# Reshaping a minibinder against a Pseudomonas putative quinol monooxygenase

The target was a putative quinol monooxygenase from Pseudomonas. Its site comprised an exposed strand edge, the neighbouring helical surface and the loop joining them.

Target sequence: MFIEGVSTIHIQAAPDHHYELGVRLENIIEDFGAHPDCASYFVSRCTIDLDVWVVSSHWTTYAAMERHFTDPSLGRFMDLLASRAVRRIEFNSFFNKHSGHAVSLIGREAL

Starting binder, 65 residues: NSGPGRLTLEIPPGIKNKKDVYKLVLKEIKKVEKEMEKVDDEVKEVLKIIKDILKAMATYLKNNL

Here is the predicted structure of the unmutated complex.
């Protein structure tokens, strides 16, 4: 399977809300992984800093990842800020420059 | 090597509801727009992606106030 895009969302729980954050994150992303170009979409908890959660996703096309992260449904994460369940949300996205067979399509970086 | 696109939102003192978060997002959009005026075309394209993400958040909040 070839991956063009990788996203991580780092979420730092507020002190009084850490018990239910995992369930809320699973509910927020419930239908996000159904996208045909989404290879994975899941919630993880940091093994060392238990206040930190990460939502990871892997995309076979960068364009699909970009459309997803610019869709209003992504704003469901803002409900966490509005309810004060989290102190910080950090969105990160990565383009996979050296991915296998898509390198020829993405190899424009060498131009 | 791809560099990360990064957008960080932290809750400031006094945020109480979705309306306050909406105002925060609008303020962040204005900051990005000002920064776009000061940078070359390559950096501007990265900031445009960040701006579009913030606009999506704003649209959600506006529709769910």
């Amino acid at each position: 399977m070839f991956i063009e895009g990788v996203s991580t969302i780092h979420i730092q729980a507020a002190p009084d809300h850490h018990y239910e954050l995992g369930v809320r994150l699973e509910n927020i992303i419930e239908d996000f992984g159904a996208h045909p170009d989404c290879a994975s979409y899941f919630v993880s908890r940091c093994t060392i800093d238990l206040d930190v959660w990460v939502v990871s996703s892997h995309w076979t096309t960068y364009a699909a990842m970009e459309r997803h992260f610019t869709d209003p449904s992504l704003g469901r994460f803002m409900d966490l800020l509005a309810s004060r369940a989290v102190r910080r949300i950090e969105f990160n996205s990565f383009f996979n420059k050296h991915s296998g067979h898509a390198v020829s399509l993405i190899g424009r970086e060498a131009l | 090597n791809s560099g990360p696109g990064r957008l960080t939102l932290e809750i400031p003192p006094g945020i109480k509801n979705k309306k306050d978060v909406y105002k925060l997002v609008l303020k962040e959009i204005k900051k990005v727009e000002k920064e776009m005026e000061k940078v070359d075309d390559e950096v501007k394209e990265v900031l445009k992606i960040i701006k579009d993400i913030l606009k999506a958040m704003a649209t959600y909040l506006k529709n769910n106030l």

Every structure and binding effect described here was predicted by computer, not measured. Each round changed binder positions in the incumbent, the best design up to that point.

## The loop after the strand and the two helices

Round 1 changed P to T at position 12 and N to K at position 64. The proline had grazed target R84, and the asparagine had no steady partner. The modelled interface improved, and the variant became the incumbent. Binder T12 made a backbone hydrogen bond to target R84, while K64 stayed free and a few contacts elsewhere lapsed. A better anchored loop was a plausible reason, although neither change was tested alone.

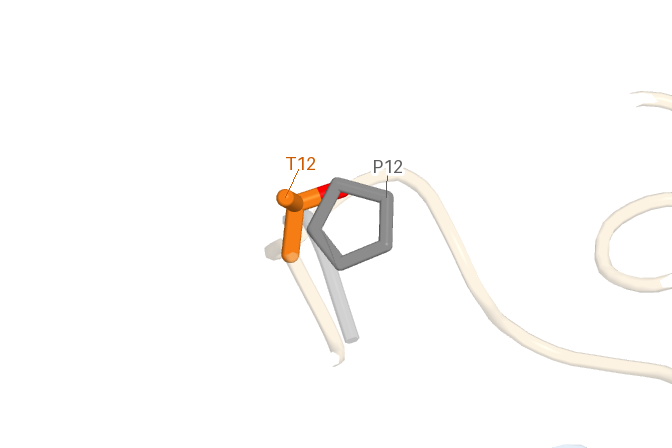
P to T at position 12, with the old side chain gray and the new one orange; target residues, blue in close-ups, are too distant to appear here. Dashes in these pictures mark polar contacts in a single prediction; the text follows the consensus of the predictions, so the two can differ.

Round 2 tried I to N at position 53, which had rested against target F69, and A to G at position 56, which had met target T70 and D71. The predicted effect was neutral, so the incumbent stayed. The asparagine still reached target F69, while the glycine only brushed the surface. These contacts appeared to tolerate some variation.

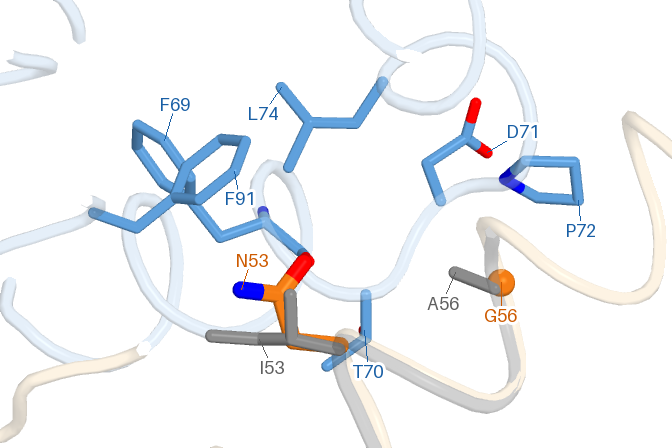
I to N at position 53 and A to G at position 56, near target F69, T70, D71 and P72.

In round 3, K to T at position 18 accompanied A to Q at position 56. The lysine had touched target A82, and the alanine target T70 and D71. This variant was a poorer predicted binder. The threonine largely withdrew, and the glutamine extended to target P72, which binder T59 and Y60 stopped touching. The longer side chain may have crowded its neighbours, though position 18 could also have contributed.

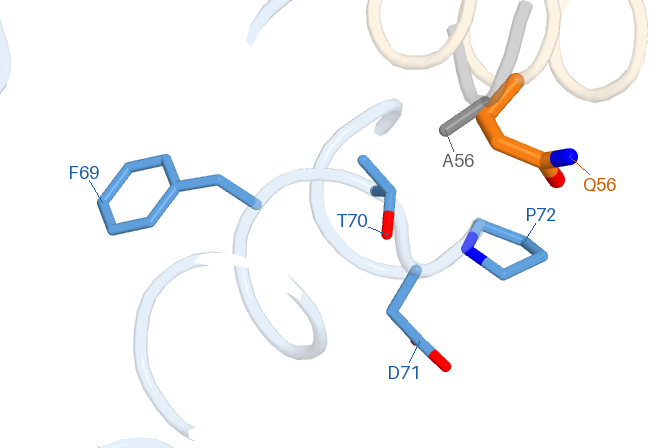
A to Q at position 56, beside target F69, T70, D71 and P72.

Round 4 combined R to K at position 6 with V to S at position 21. The arginine had formed a salt bridge with target E90 and a hydrogen bond with N92; the valine had sat against target M78, L81 and A82. The predicted effect was strongly negative. No reliable binding arrangement emerged, so new contacts could not be assigned. Placing a hydroxyl against a hydrophobic patch was one possible cause.

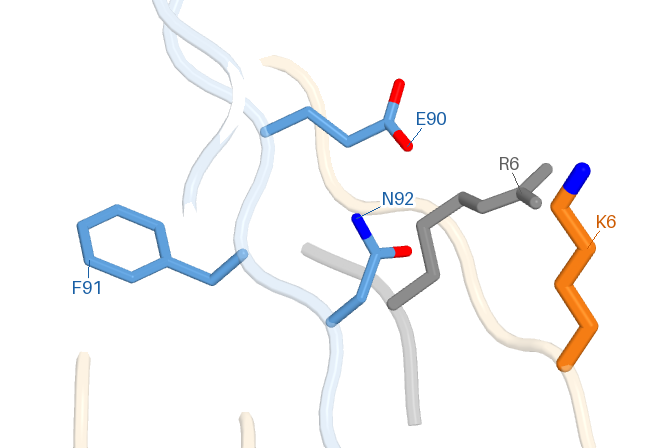
R to K at position 6, laid onto the earlier pose near target E90, F91 and N92.

Round 5 changed I to F at position 11 and P to T at position 13. The isoleucine had contacted target R84 and R87, and the proline had skimmed R84. The modelled interface deteriorated sharply. The phenylalanine reached target L81, but the binder shifted, and its T12 and I15 lost their backbone hydrogen bonds to target R84. The ring was perhaps too bulky for the loop to stay seated.

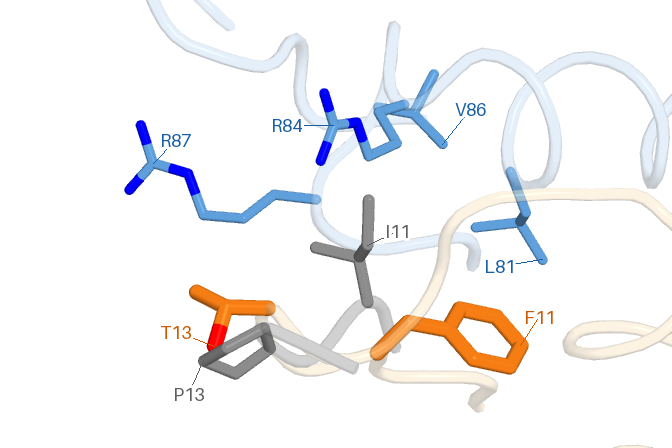
I to F at position 11 and P to T at position 13, with target L81, R84, V86 and R87.

Round 6 made a single change, I to A at position 11, where the isoleucine lay against target R84 and R87. The result was a better predicted binder and was carried forward. The alanine kept the backbone hydrogen bond with target R87, and a shift brought binder I49 against target F69 and binder I53 against target L74. Less bulk in the loop probably let the second helix settle more closely.

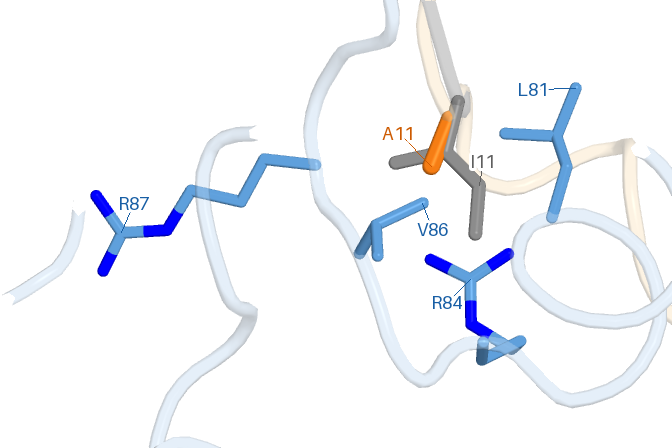
I to A at position 11, among target L81, R84, V86 and R87.

Round 7 paired G to Y at position 5 with A to V at position 11. The glycine had only brushed target F91, N92 and S93, while the alanine had touched target R87. The predicted effect was negative. The tyrosine paired its backbone with target S93 and the valine reached target L81, but both helix contacts gained in round 6 disappeared. That fitted a preference for a small residue at position 11, without excluding a cost from the tyrosine.

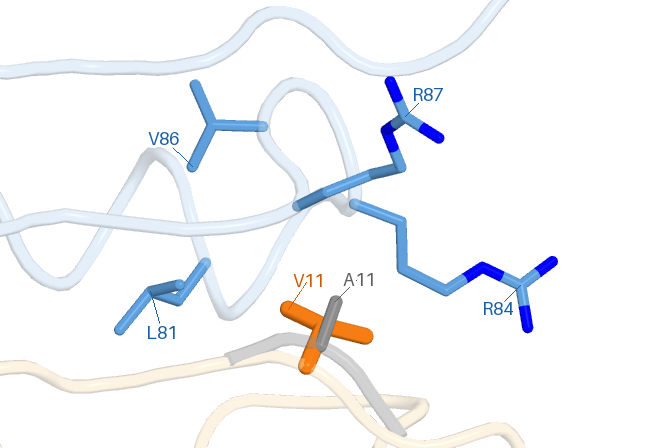
A to V at position 11, facing target L81, R84, V86 and R87.

## The helical face and its margins

Round 8 changed I to P at position 49, D to L at position 52 and M to L at position 57. On the target, the isoleucine had met F69, the aspartate T70, and the methionine M78 and F91. The modelled interface improved, and all three changes entered the incumbent. Those contacts persisted, with binder L52 adding target E66 and binder L57 taking over target L74 from binder I53. Removing a negative charge near a glutamate and fitting leucine into a hydrophobic patch could both have helped, but their shares were unresolved.

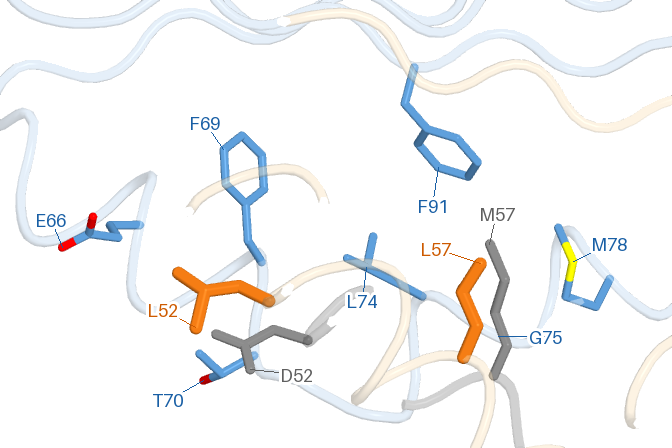
M to L at position 57 and D to L at position 52, with target E66, T70, L74, M78 and F91.

Round 9 introduced S to N at position 2, D to P at position 41 and I to N at position 50. None of the old residues had a steady target contact. Predicted binding was about the same, and the incumbent remained. The replacements also found no lasting partner, which probably accounted for the indifference.

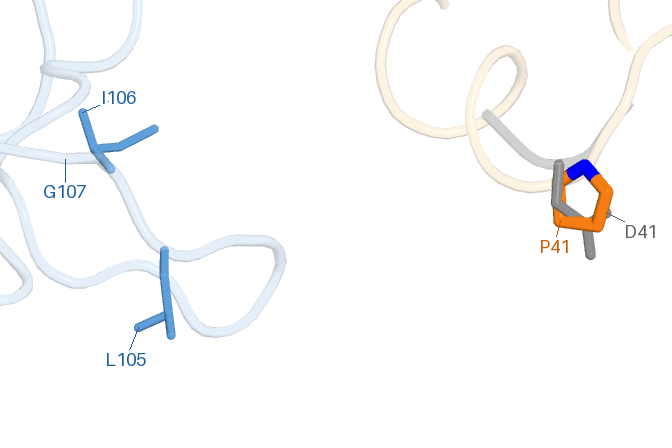
D to P at position 41, near target L105, I106 and G107.

In round 10, the changes were K to A at position 18 and L to E at position 26. The lysine had touched target A82; the leucine had no regular partner. The modelled interface neither improved nor deteriorated, and the variant was set aside. The alanine scarcely reached the target, while binder K64 gained a salt bridge with target D79. The lysine at position 18 seemed dispensable, or its loss was compensated.

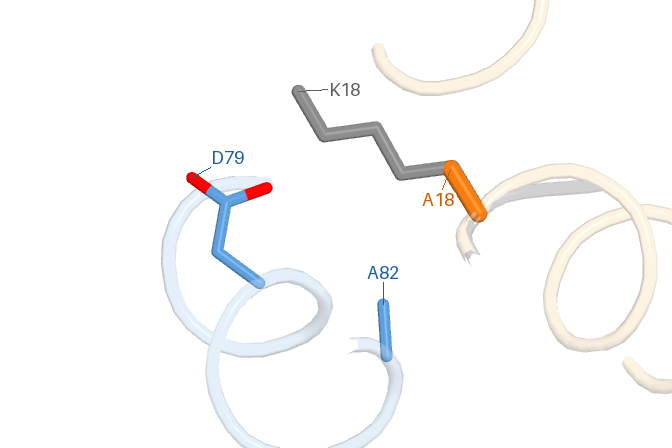
K to A at position 18, beside target D79 and A82.

## The strand, the hydrophobic patch and their surroundings

Round 11 brought L to V at position 9, A to I at position 11 and Y to Q at position 60. The leucine had contacted target M78 and L81, and the alanine target R87. The tyrosine had lain across target P72, G75 and R76 and hydrogen-bonded to D79. The variant was a far poorer predicted binder, and it could not be placed on the target with confidence. A shorter strand side chain, renewed loop bulk and a missing aromatic ring were all possible causes.

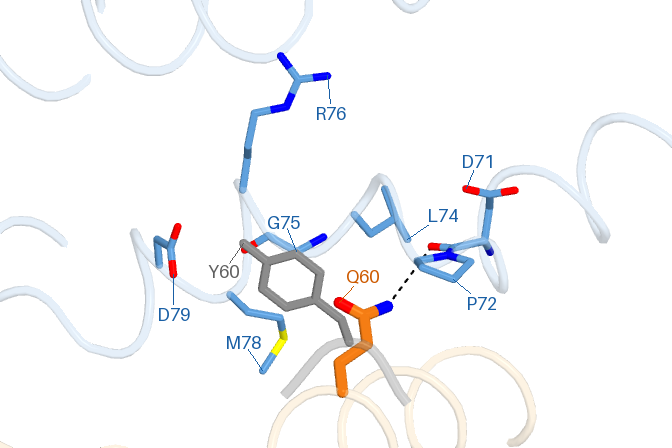
Y to Q at position 60, with target P72, G75, R76 and D79.

Round 12 changed E to K at position 10, V to A at position 21 and L to N at position 61. The glutamate had formed a salt bridge with target R88, the valine had covered target M78, L81 and A82, and the leucine had also met M78. The modelled interface deteriorated greatly. The lysine touched target R88 without a salt bridge, and the other two replacements kept only faint contact. Like charges side by side and thinner hydrophobic cover were likely costs, the latter echoing round 4.

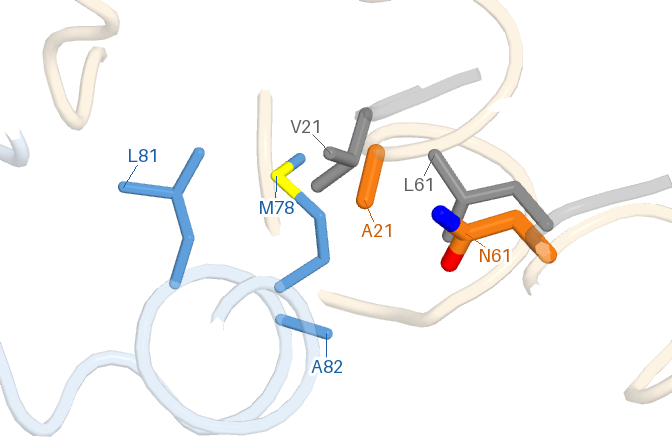
V to A at position 21 and L to N at position 61, around target M78, L81 and A82.

Round 13 tested N to D at position 17, K to R at position 18 and P to V at position 49. The asparagine had grazed target A82, the lysine had leaned on it, and the proline had met target F69. The predicted effect was negligible, and nothing was kept. The arginine formed a salt bridge with target D79, while the others preserved their contacts. An exposed charge pair may have added little in competition with water.

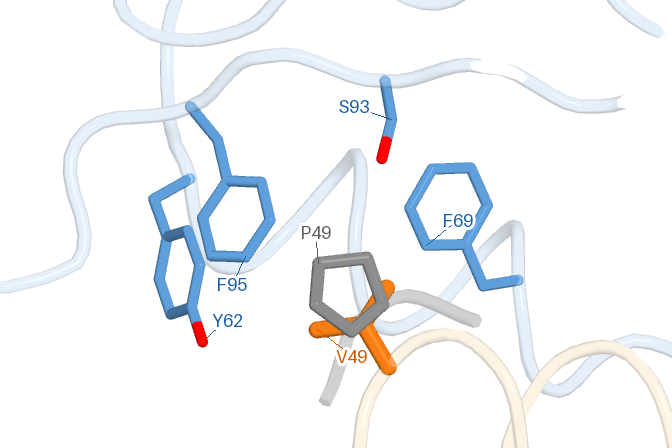
P to V at position 49, near target Y62, F69, S93 and F95.

Round 14 changed only D to S at position 40, a loop residue without steady target contact. The variant was a comparable predicted binder, leaving the incumbent in place. The serine was equally unengaged, suggesting that this charge mattered little.

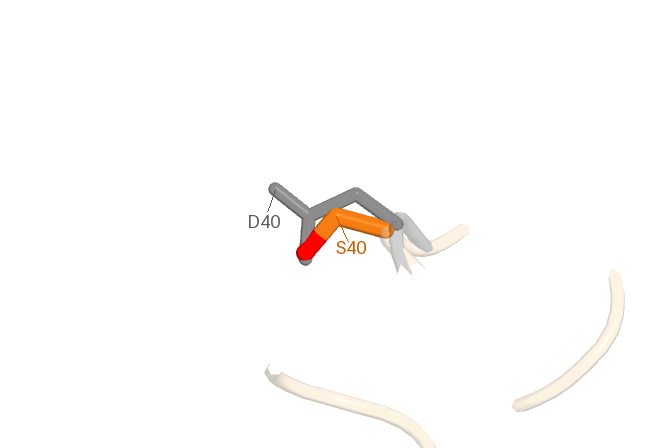
D to S at position 40, with the old binder laid onto the new pose and no target residue close enough to draw.

Round 15 combined R to N at position 6, K to R at position 18 and D to F at position 41. The old arginine had touched target E90 and the lysine target A82; the aspartate had no steady partner. The modelled interface held level, and the incumbent stood. Binder N6 only skimmed the target strand, binder R18 again paired with target D79, and the phenylalanine stayed free. Arginine thus appeared optional at position 6, pointing tentatively to position 21 as the problem in round 4.

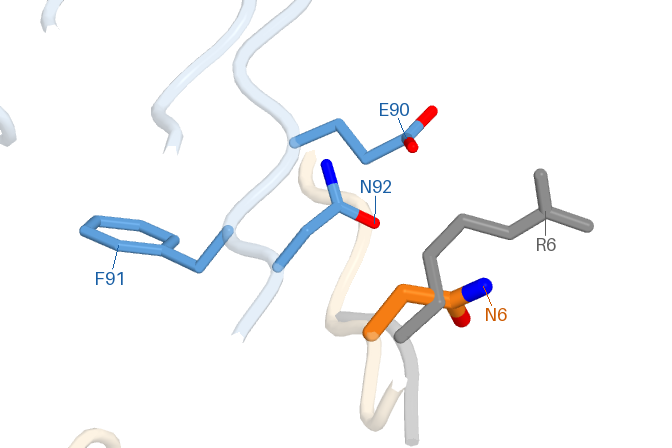
R to N at position 6, alongside target E90, F91 and N92.

Round 16 changed L to R at position 9 and E to K at position 45. The leucine had nestled against target M78 and L81, its backbone paired with target I89, while the glutamate had brushed target V103. The predicted effect was large and negative. The binder shifted, leaving the arginine only loosely against target R87 and R88. Although the lysine engaged target Y62 and F95, backbone hydrogen bonds to target R84, I89 and F91 were lost. The hydrophobic patch probably could not accommodate a charge at position 9.

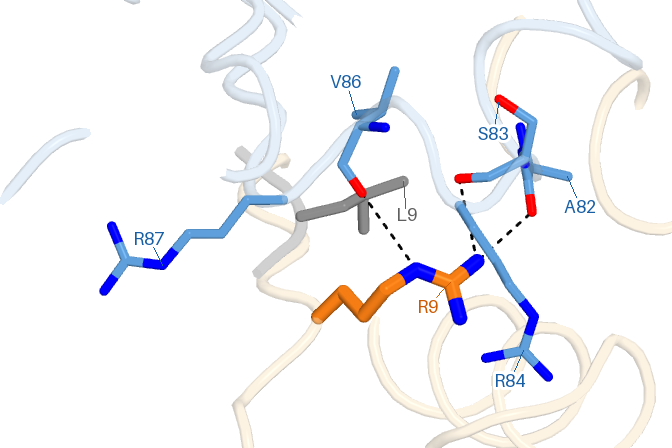
L to R at position 9, with the old binder laid onto the new pose near target A82, R84, V86 and R87.

## The whole interface

The best design came from round 8 and retained the changes from rounds 1 and 6. It was a far better predicted binder than the start, with a confidently modelled interface.

Final sequence: NSGPGRLTLEATPGIKNKKDVYKLVLKEIKKVEKEMEKVDDEVKEVLKPIKLILKALATYLKNKL

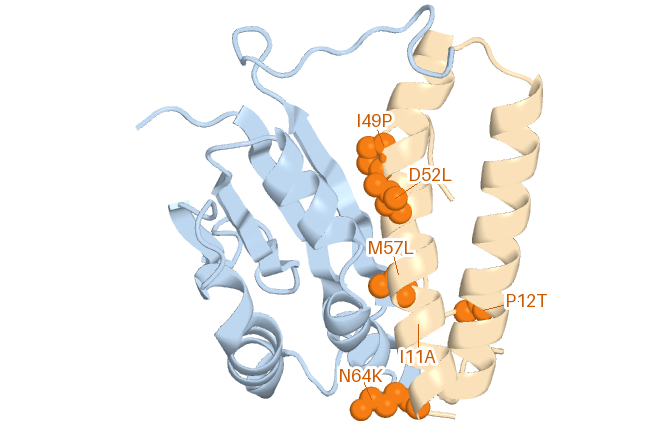
The final complex, with the target pale blue, the binder pale orange and side chains that differ from the start as orange spheres.

The predictions favored a binder that paired its backbone with the target's strand edge, through binder positions 7, 9 and 11 opposite target F91, I89 and R87. They also favored a loop holding target R84 through backbone hydrogen bonds from positions 12 and 15. A small residue at position 11 had the clearest support, since alanine there was the only gain isolated by a single change.

The other preferences were inferred from grouped changes and contacts. Hydrophobic side chains at binder positions 9, 21, 57 and 61 covered the patch around target M78. Leucine at position 52 lay by target E66 and T70, and tyrosine at position 60 spanned the target helix from P72 to D79. Binder positions 6, 18, 40, 41 and 49 allowed some variety. The predictions argued against bulk at position 11, a long side chain at 56, a positive charge at 10, losing the ring at 60, and smaller or polar residues at 9, 21 and 61.